The target is an antitoxin Xre/MbcA/ParS-like toxin-binding domain-containing protein from Chitinophaga cymbidii, or possibly one domain of it: MEILNHVDKRISKDQLVELKDVICLSYQEIAELLDLTDRTLYLKKSGEVFSVSVSDHLYSLAYLYSSVYRAFMNKARADKWMRRPSKAFRNKTPLALCNTNIGMLAVEEELKRLKMGIY

The starting binder is a nanobody of 114 residues: QVQLVESGGGLVQAGGSLRLSCAASGSITSIFRMGWYRQAPGKQRELVAAIMFFSRTYYADSVKGRFTLSRDNAKNTVYLQMNSLKPEDTAVYYCNVESIGDYWGQGTQVTVSS

Predicted complex (target, then binder):
Amino acid sequence: MEILNHVDKRISKDQLVELKDVICLSYQEIAELLDLTDRTLYLKKSGEVFSVSVSDHLYSLAYLYSSVYRAFMNKARADKWMRRPSKAFRNKTPLALCNTNIGMLAVEEELKRLKMGIY
Amino acid sequence: QVQLVESGGGLVQAGGSLRLSCAASGSITSIFRMGWYRQAPGKQRELVAAIMFFSRTYYADSVKGRFTLSRDNAKNTVYLQMNSLKPEDTAVYYCNVESIGDYWGQGTQVTVSS
């Protein structure tokens, strides 16, 4: 896994905004995933960096979305899947589970089952 | 539809340098990784260098300090500067882009003579 080989680096607000826009989240949505208020996120200065734990969360989120996009080969279908409530997640969306690392692992496991046709 | 065009390969003496380029054409969205793989005869394809999301770079141990990866976002082009080349660097070098799909170039031959 390429993620495990990375040098640990803190993520800037500019880099968060780049990811947010690529995966089509609002400020409110990504703030909720990071356990921040959207006001706290909005007030952070352009070059200012996040904590190590928030930065690691953002790396994990980017990796997960890369996997989802590869699985669907279609951004619209991938984005829709991330926002569709699922019985496998007690009627929560995959995106709603991405507020924790354990939740993101559960999403990745469900993605694998979908690709294999097992569920 | 994404097409990747590699260039810059060729024959070079040991200790020399080459610069590979990979230009992406078409509509590319949501790029998560761009980089270079290589495959020597009789060996499996291996990752040489990559730029990941958030501009993190990876280099294989065998090329660290000798190879430098860079990106020109305006041209959708990635470059691999290869210095202090060794015969063991001889391989076909493939450009790779991970985005919505997984895209590969056709490969460019690099041959390093002793």

The site is mostly helical, with target residues Q15, E18, L19 and V22 on one side, L58 through R70 on the other, and loop residues such as I11, M73 and N74 at the edges. Numbering is sequential along each chain, not by an antibody scheme. The complexes are all models, and the outcomes are computed from them rather than measured.

At the start, binder F32 in CDR1 lies against target A62, Y65, S66 and Y69. In CDR2, F53 meets target E18, L19 and V22, F54 sits among I11, Q15, L19, L58 and Y59, and R56 rests on Y59. In CDR3, E98 forms a salt bridge with target R70, and I100 touches Y69, M73, N74 and K75.

In the mutant combining F54->V and S99->T, the binder's predicted hold on the target is weaker. Binder F54 had filled a largely hydrophobic patch and made a backbone hydrogen bond to target Q15, while S99 in CDR3 only grazed Y69 and R70. The mutant cannot be placed reliably. Valine may be too short to replace the ring, though the two substitutions cannot be separated.

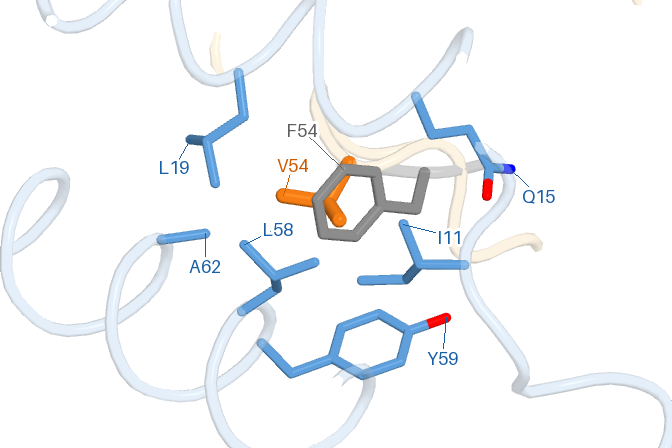
F54->V near target I11, Q15, L19, L58 and Y59, with the old side chain gray, the new one orange and target residues blue. Each close-up shows one of several predicted models, with close polar atoms joined by dashes; the text goes by what most predictions agree on, which may be fewer bonds.

With R56->F and E98->R, the nanobody is expected to bind worse, and again the model finds no dependable pose. Binder R56 had leaned on target Y59, and E98 had paired with R70. Putting an arginine opposite that arginine should turn attraction into repulsion, although the new phenylalanine may share the blame.

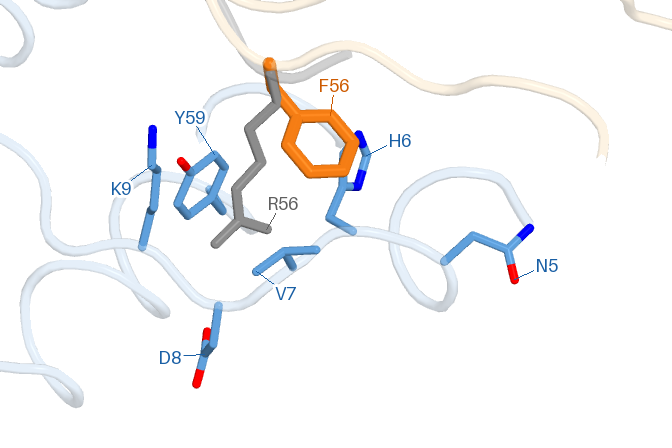
R56->F near target N5 to K9 and Y59, with the mutant laid onto the earlier design's pose.

For S99->A with I100->V, the prediction is enhanced binding, and this becomes the best design so far. Binder A99 brushes target Y69 and R70 as the serine did, and V100 keeps the isoleucine's partners, Y69, M73, N74 and K75. The contacts do not explain the gain, but a smaller branched side chain evidently covers this patch.

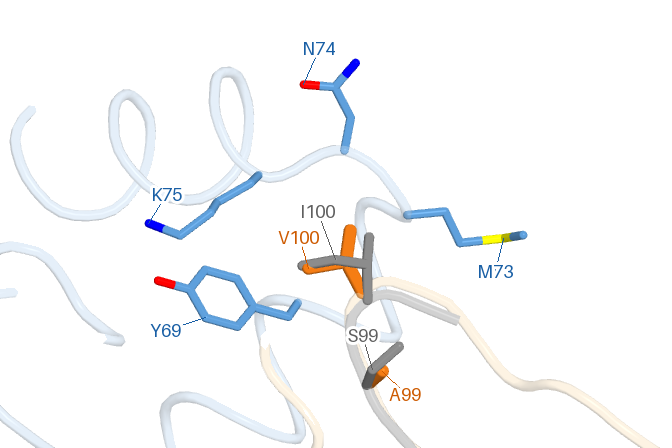
I100->V and S99->A, with target Y69, M73, N74 and K75.

Relative to that design, computed binding deteriorates with V100->L and G101->Y. Binder V100 had been seated against target Y69 and M73 through K75, with G101 just skimming Y69, R70 and M73. The new pose is too uncertain to read. Leucine branches farther from the backbone and tyrosine adds a ring where there was no side chain, so crowding of CDR3 is plausible.

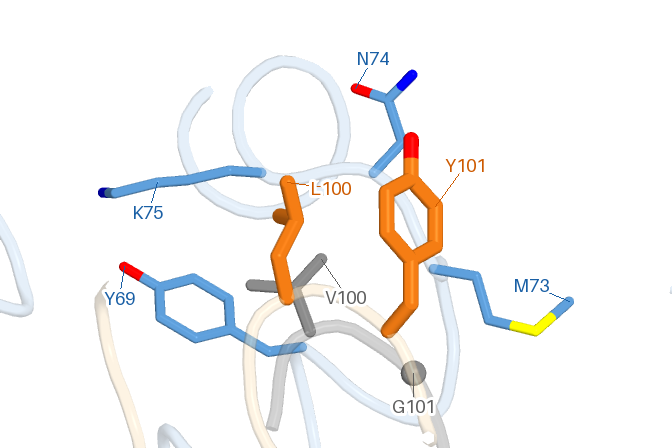
V100->L and G101->Y, with target Y69, M73, N74 and K75.

In the F32->M and F53->L mutant, the modelled grip is far weaker, with no trustworthy pose. In the best design so far, both binder rings touch target V22 and A62, with F32 extending to Y65, S66 and Y69, and F53 to E18 and L19. The replacements are still hydrophobic, which suggests that at least one position also needs the breadth of a flat ring.

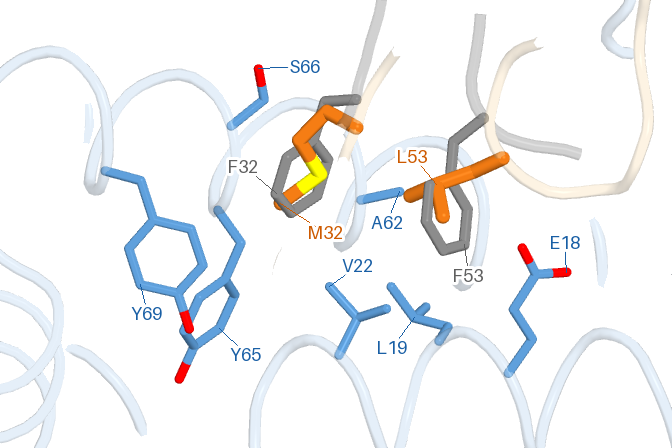
F32->M and F53->L, with target E18, L19, V22, A62, Y65, S66 and Y69.

The single substitution F54->M is expected to bind much worse. The binder's phenylalanine had spanned target I11, Q15, L19, L58 and Y59, and with methionine the complex no longer settles into a credible arrangement. A flexible chain probably cannot fill that space as a rigid ring does.

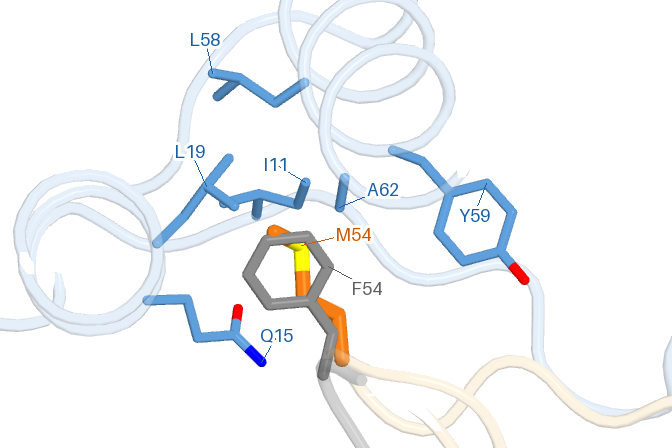
F54->M, with target I11, Q15, L19, L58, Y59 and A62.

Next comes F54->Y, and the predicted call is sharply reduced binding. The ring is kept, yet the pose that set it among target I11, L19 and L58 is no longer assured. The added hydroxyl may lack room or a hydrogen-bonding partner. Taken with valine and methionine, this points to a patch that is particular about both shape and polarity.

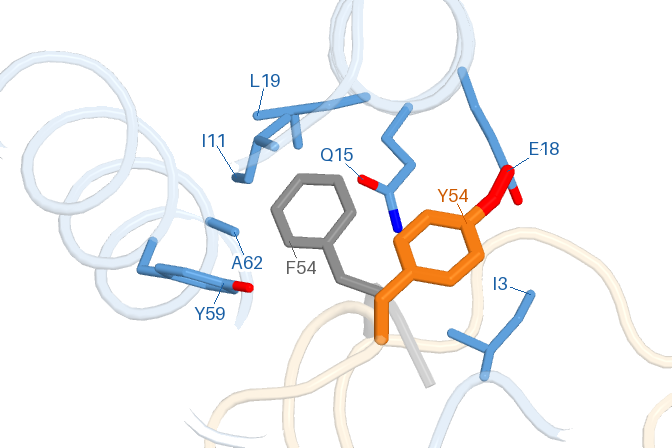
F54->Y, with target I11, Q15, E18, L19, Y59 and A62.

With R56->S, computed binding stays about level, and the substitution is not kept. Binder R56 lay against target L4 and Y59, whereas serine only skims V7 and Y59. The arginine's length and charge therefore seem dispensable, which casts more suspicion on E98->R in the earlier pair, without clearing the phenylalanine.

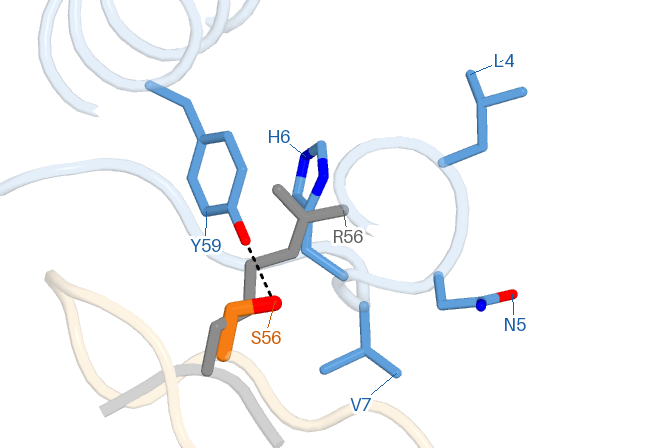
R56->S, with target L4, N5, H6, V7 and Y59.

In the M52->D mutant, the predicted hold is far stronger, making it the best design so far. Binder M52 in CDR2 had no consistent contact with the target, and aspartate only just reaches Y59. The pose shifts, however, and binder F54 adds target A62 to its partners. I would infer an indirect effect, with the short acidic side chain helping the loop seat its neighbouring rings.

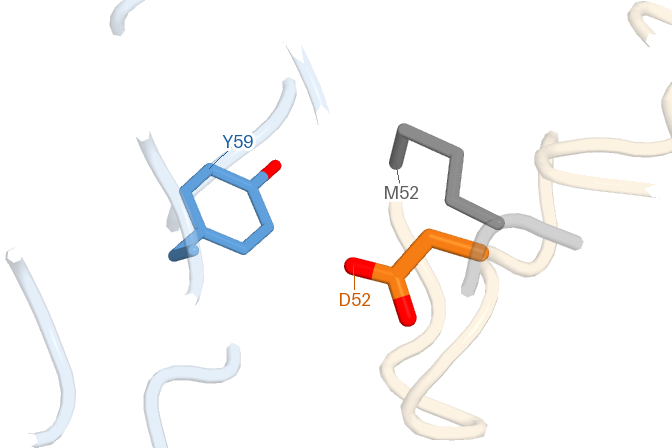
M52->D beside target Y59.

On this new background, F53->Y is expected to bind much worse. Binder F53 covered target E18, L19 and V22, but tyrosine retains only L19, and binder F32 loses Y65. Elsewhere, binder D52 moves against target Y59, and binder R56 gains target K9 and a salt bridge to target D56. These additions do not compensate, probably because the hydroxyl has unseated a central ring.

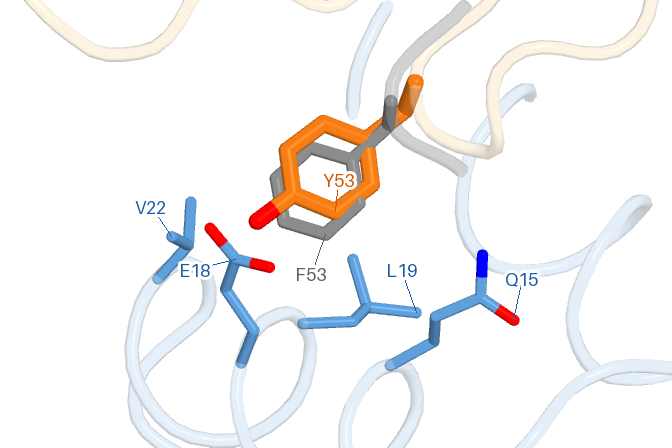
F53->Y, with target Q15, E18, L19 and V22.

For T57->N with E98->D, the models call for reduced binding. In CDR2, binder T57 grazed target H6 and V7, and asparagine makes firmer contact with H6. Binder D98 preserves the hydrogen bond to target S66 and the salt bridge to R70 that E98 now makes, but loses its close packing against R70. The glutamate's extra methylene may matter, though the asparagine could also contribute.

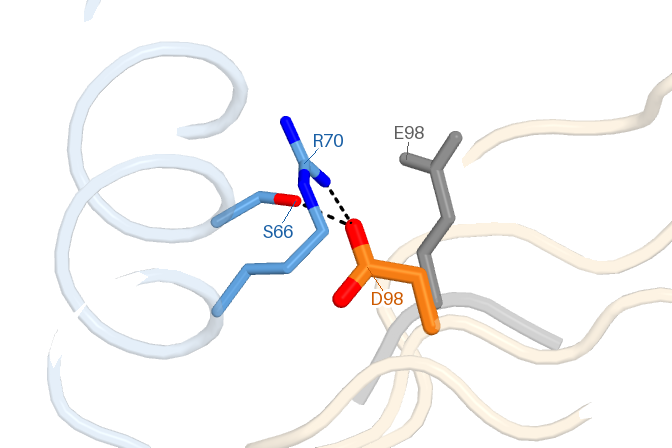
E98->D, with target S66 and R70.

Against the best design so far, predicted binding declines with D52->E and T57->I. The binder's light touches on target Y59, from D52, and on H6 and V7, from T57, disappear, and F54 lets go of A62. That contact arrived with aspartate and is missing with both methionine and glutamate, hinting that a short side chain counts for more than charge alone. The isoleucine prevents a firm assignment.

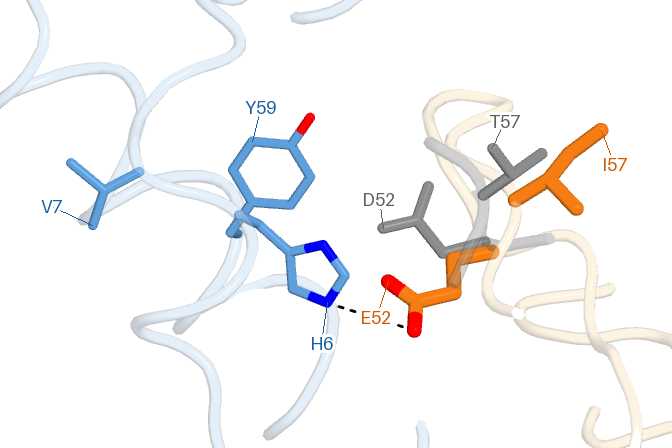
T57->I and D52->E, with target H6, V7 and Y59.

In the F32->Y mutant, the modelled hold is far weaker. Binder F32 reached target V22, I23, A62, Y65, S66 and Y69, while tyrosine keeps only V22, S66 and Y69. Binder D52 draws closer to target Y59, as it did with F53->Y, and again this is no rescue. The hydroxyl seems to keep the ring from settling between the helices.

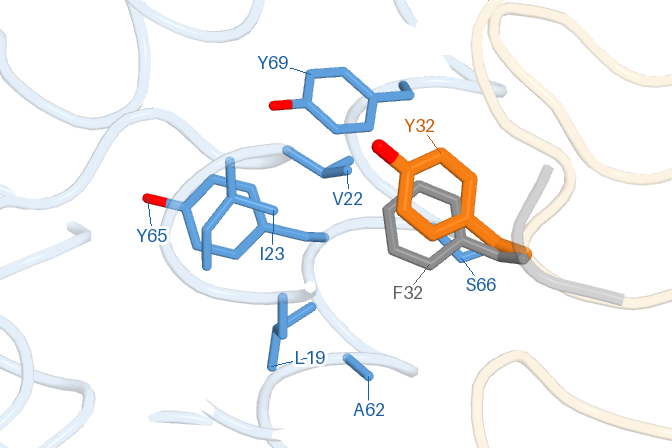
F32->Y, with target L19, V22, I23, A62, Y65, S66 and Y69.

With S30->A and Y58->N, the nanobody is expected to bind better, and both are carried forward in the best design so far. In CDR1, binder S30 brushed target V22 and K75, and alanine brushes only V22. In CDR2, binder Y58 rested on target N5, whereas asparagine just skims E2. Thinner contacts do not account for the gain, and neither substitution can be credited alone.

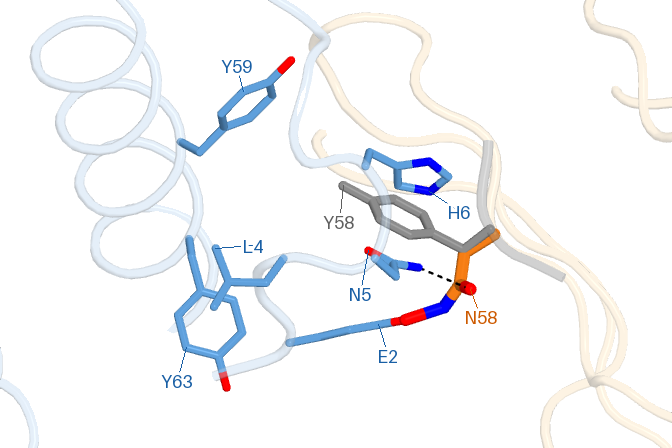
Y58->N, with target E2, L4, N5, H6, Y59 and Y63.

For F53->W, the prediction is greatly reduced binding. Tryptophan touches the same target residues as phenylalanine, E18, L19 and V22, but the rest of the interface loosens. Binder F32 loses target I23, F54 loses its backbone hydrogen bond to Q15, and E98 loses its hydrogen bond to S66. The larger ring probably props the two surfaces apart.

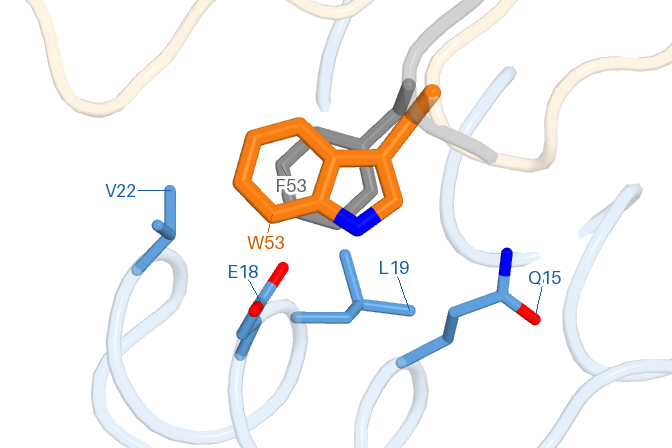
F53->W, with target Q15, E18, L19 and V22.

Computed binding also falls steeply when F53->W is paired with E98->K, and here no reliable pose emerges. Binder F53 had lain on target E18, L19 and V22, and E98 had engaged S66 and R70. Lysine cannot make the salt bridge and should repel R70, but tryptophan alone is already very costly, so the lysine's share is unknown.

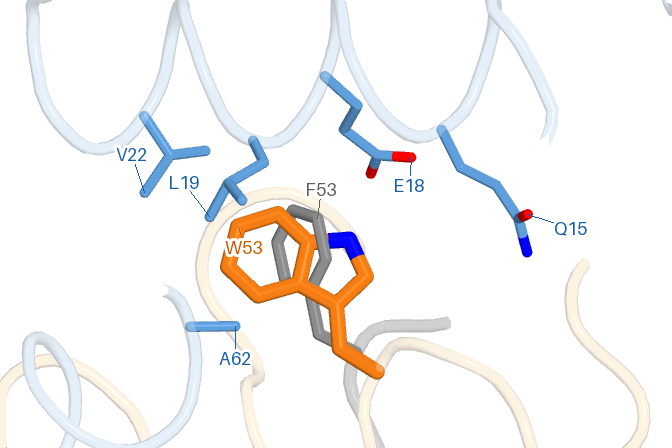
F53->W in the double mutant, with target Q15, E18, L19, V22 and A62.

In the S55->G mutant, the predicted hold is essentially unchanged, and serine stays. Binder S55 in CDR2 only grazed target K9, and glycine has no lasting contact. The side chain appears to contribute little, despite sitting next to F54.

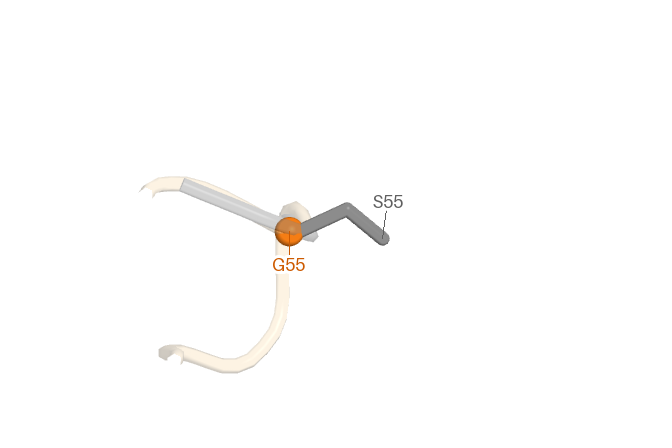
S55->G, with no target residue close enough to be drawn.

With R33->I and V100->F, the nanobody is expected to bind much worse. In CDR1, binder R33 had no regular partner, whereas isoleucine meets target M1 and I3. Binder F100 keeps the valine's partners, but the pose shifts. Binder T29 gains target K75 and I31 gains A62 and S66, while F32 loses V22 and I23, and E98 its hydrogen bond to S66. Either substitution could drive the shift, which seems to trade central contacts for less useful ones.

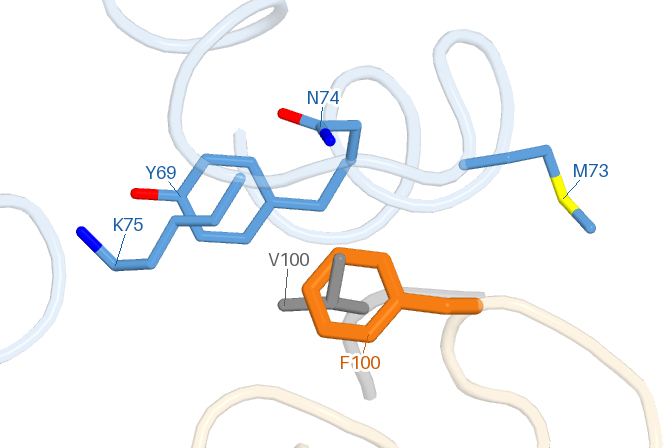
V100->F, with target Y69, M73, N74 and K75.

With T57->V, computed binding remains about the same, and threonine is retained. Neither residue touches the target consistently in this background, so swapping a hydroxyl for a methyl has little to act on. That tolerance hints that the earlier losses involving binder position 57 owe more to E98->D and D52->E, although the residues and background differ.

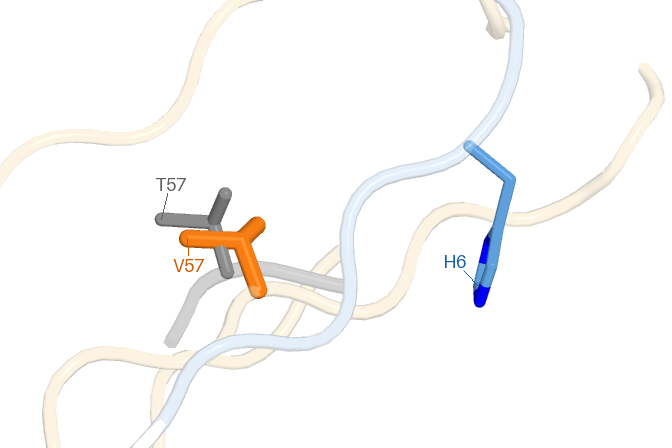
T57->V near target H6.

The best design overall carries S30->A, M52->D, Y58->N, S99->A and I100->V. It is predicted to bind far better than the starting nanobody, with a confidently modelled interface.

Its sequence is: QVQLVESGGGLVQAGGSLRLSCAASGSITAIFRMGWYRQAPGKQRELVAAIDFFSRTNYADSVKGRFTLSRDNAKNTVYLQMNSLKPEDTAVYYCNVEAVGDYWGQGTQVTVSS

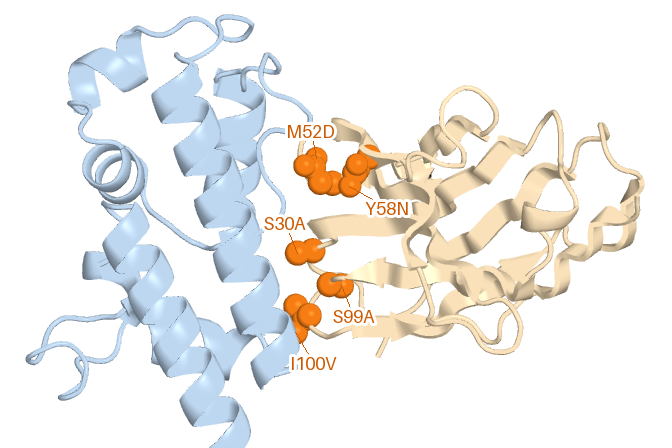
The whole final complex, with the target pale blue, the binder pale orange and the side chains that differ from the start as orange spheres.

Above all, the predictions favor phenylalanine at binder positions 32, 53 and 54. F32 lies against target V22, I23, Y65, S66 and Y69, and F53 covers E18, L19 and V22. F54 sits among I11, Q15, L19, L58, Y59 and A62, with its backbone hydrogen-bonded to Q15. Tyrosine at any of these positions is heavily penalized, as are tryptophan at 53 and methionine at 54.

In CDR3, the models favor glutamate at 98, facing target S66 and R70, with binder D102 also against R70. They favor a compact hydrophobic residue such as valine at 100, on target Y69, M73, N74 and K75. Positive charge at 98 and extra bulk at 100 or 101 look best avoided, though that evidence comes from paired substitutions.

Around this core, the largest predicted gain comes from aspartate at binder position 52, which hardly touches the target. Alanines at 30 and 99 and asparagine at 58 belong to favored pairs, while positions 55, 56 and 57 each tolerate a substitution made alone. What this target seems to want is a binder whose phenylalanines stay well seated, since extra contacts gained at their expense do not improve the prediction.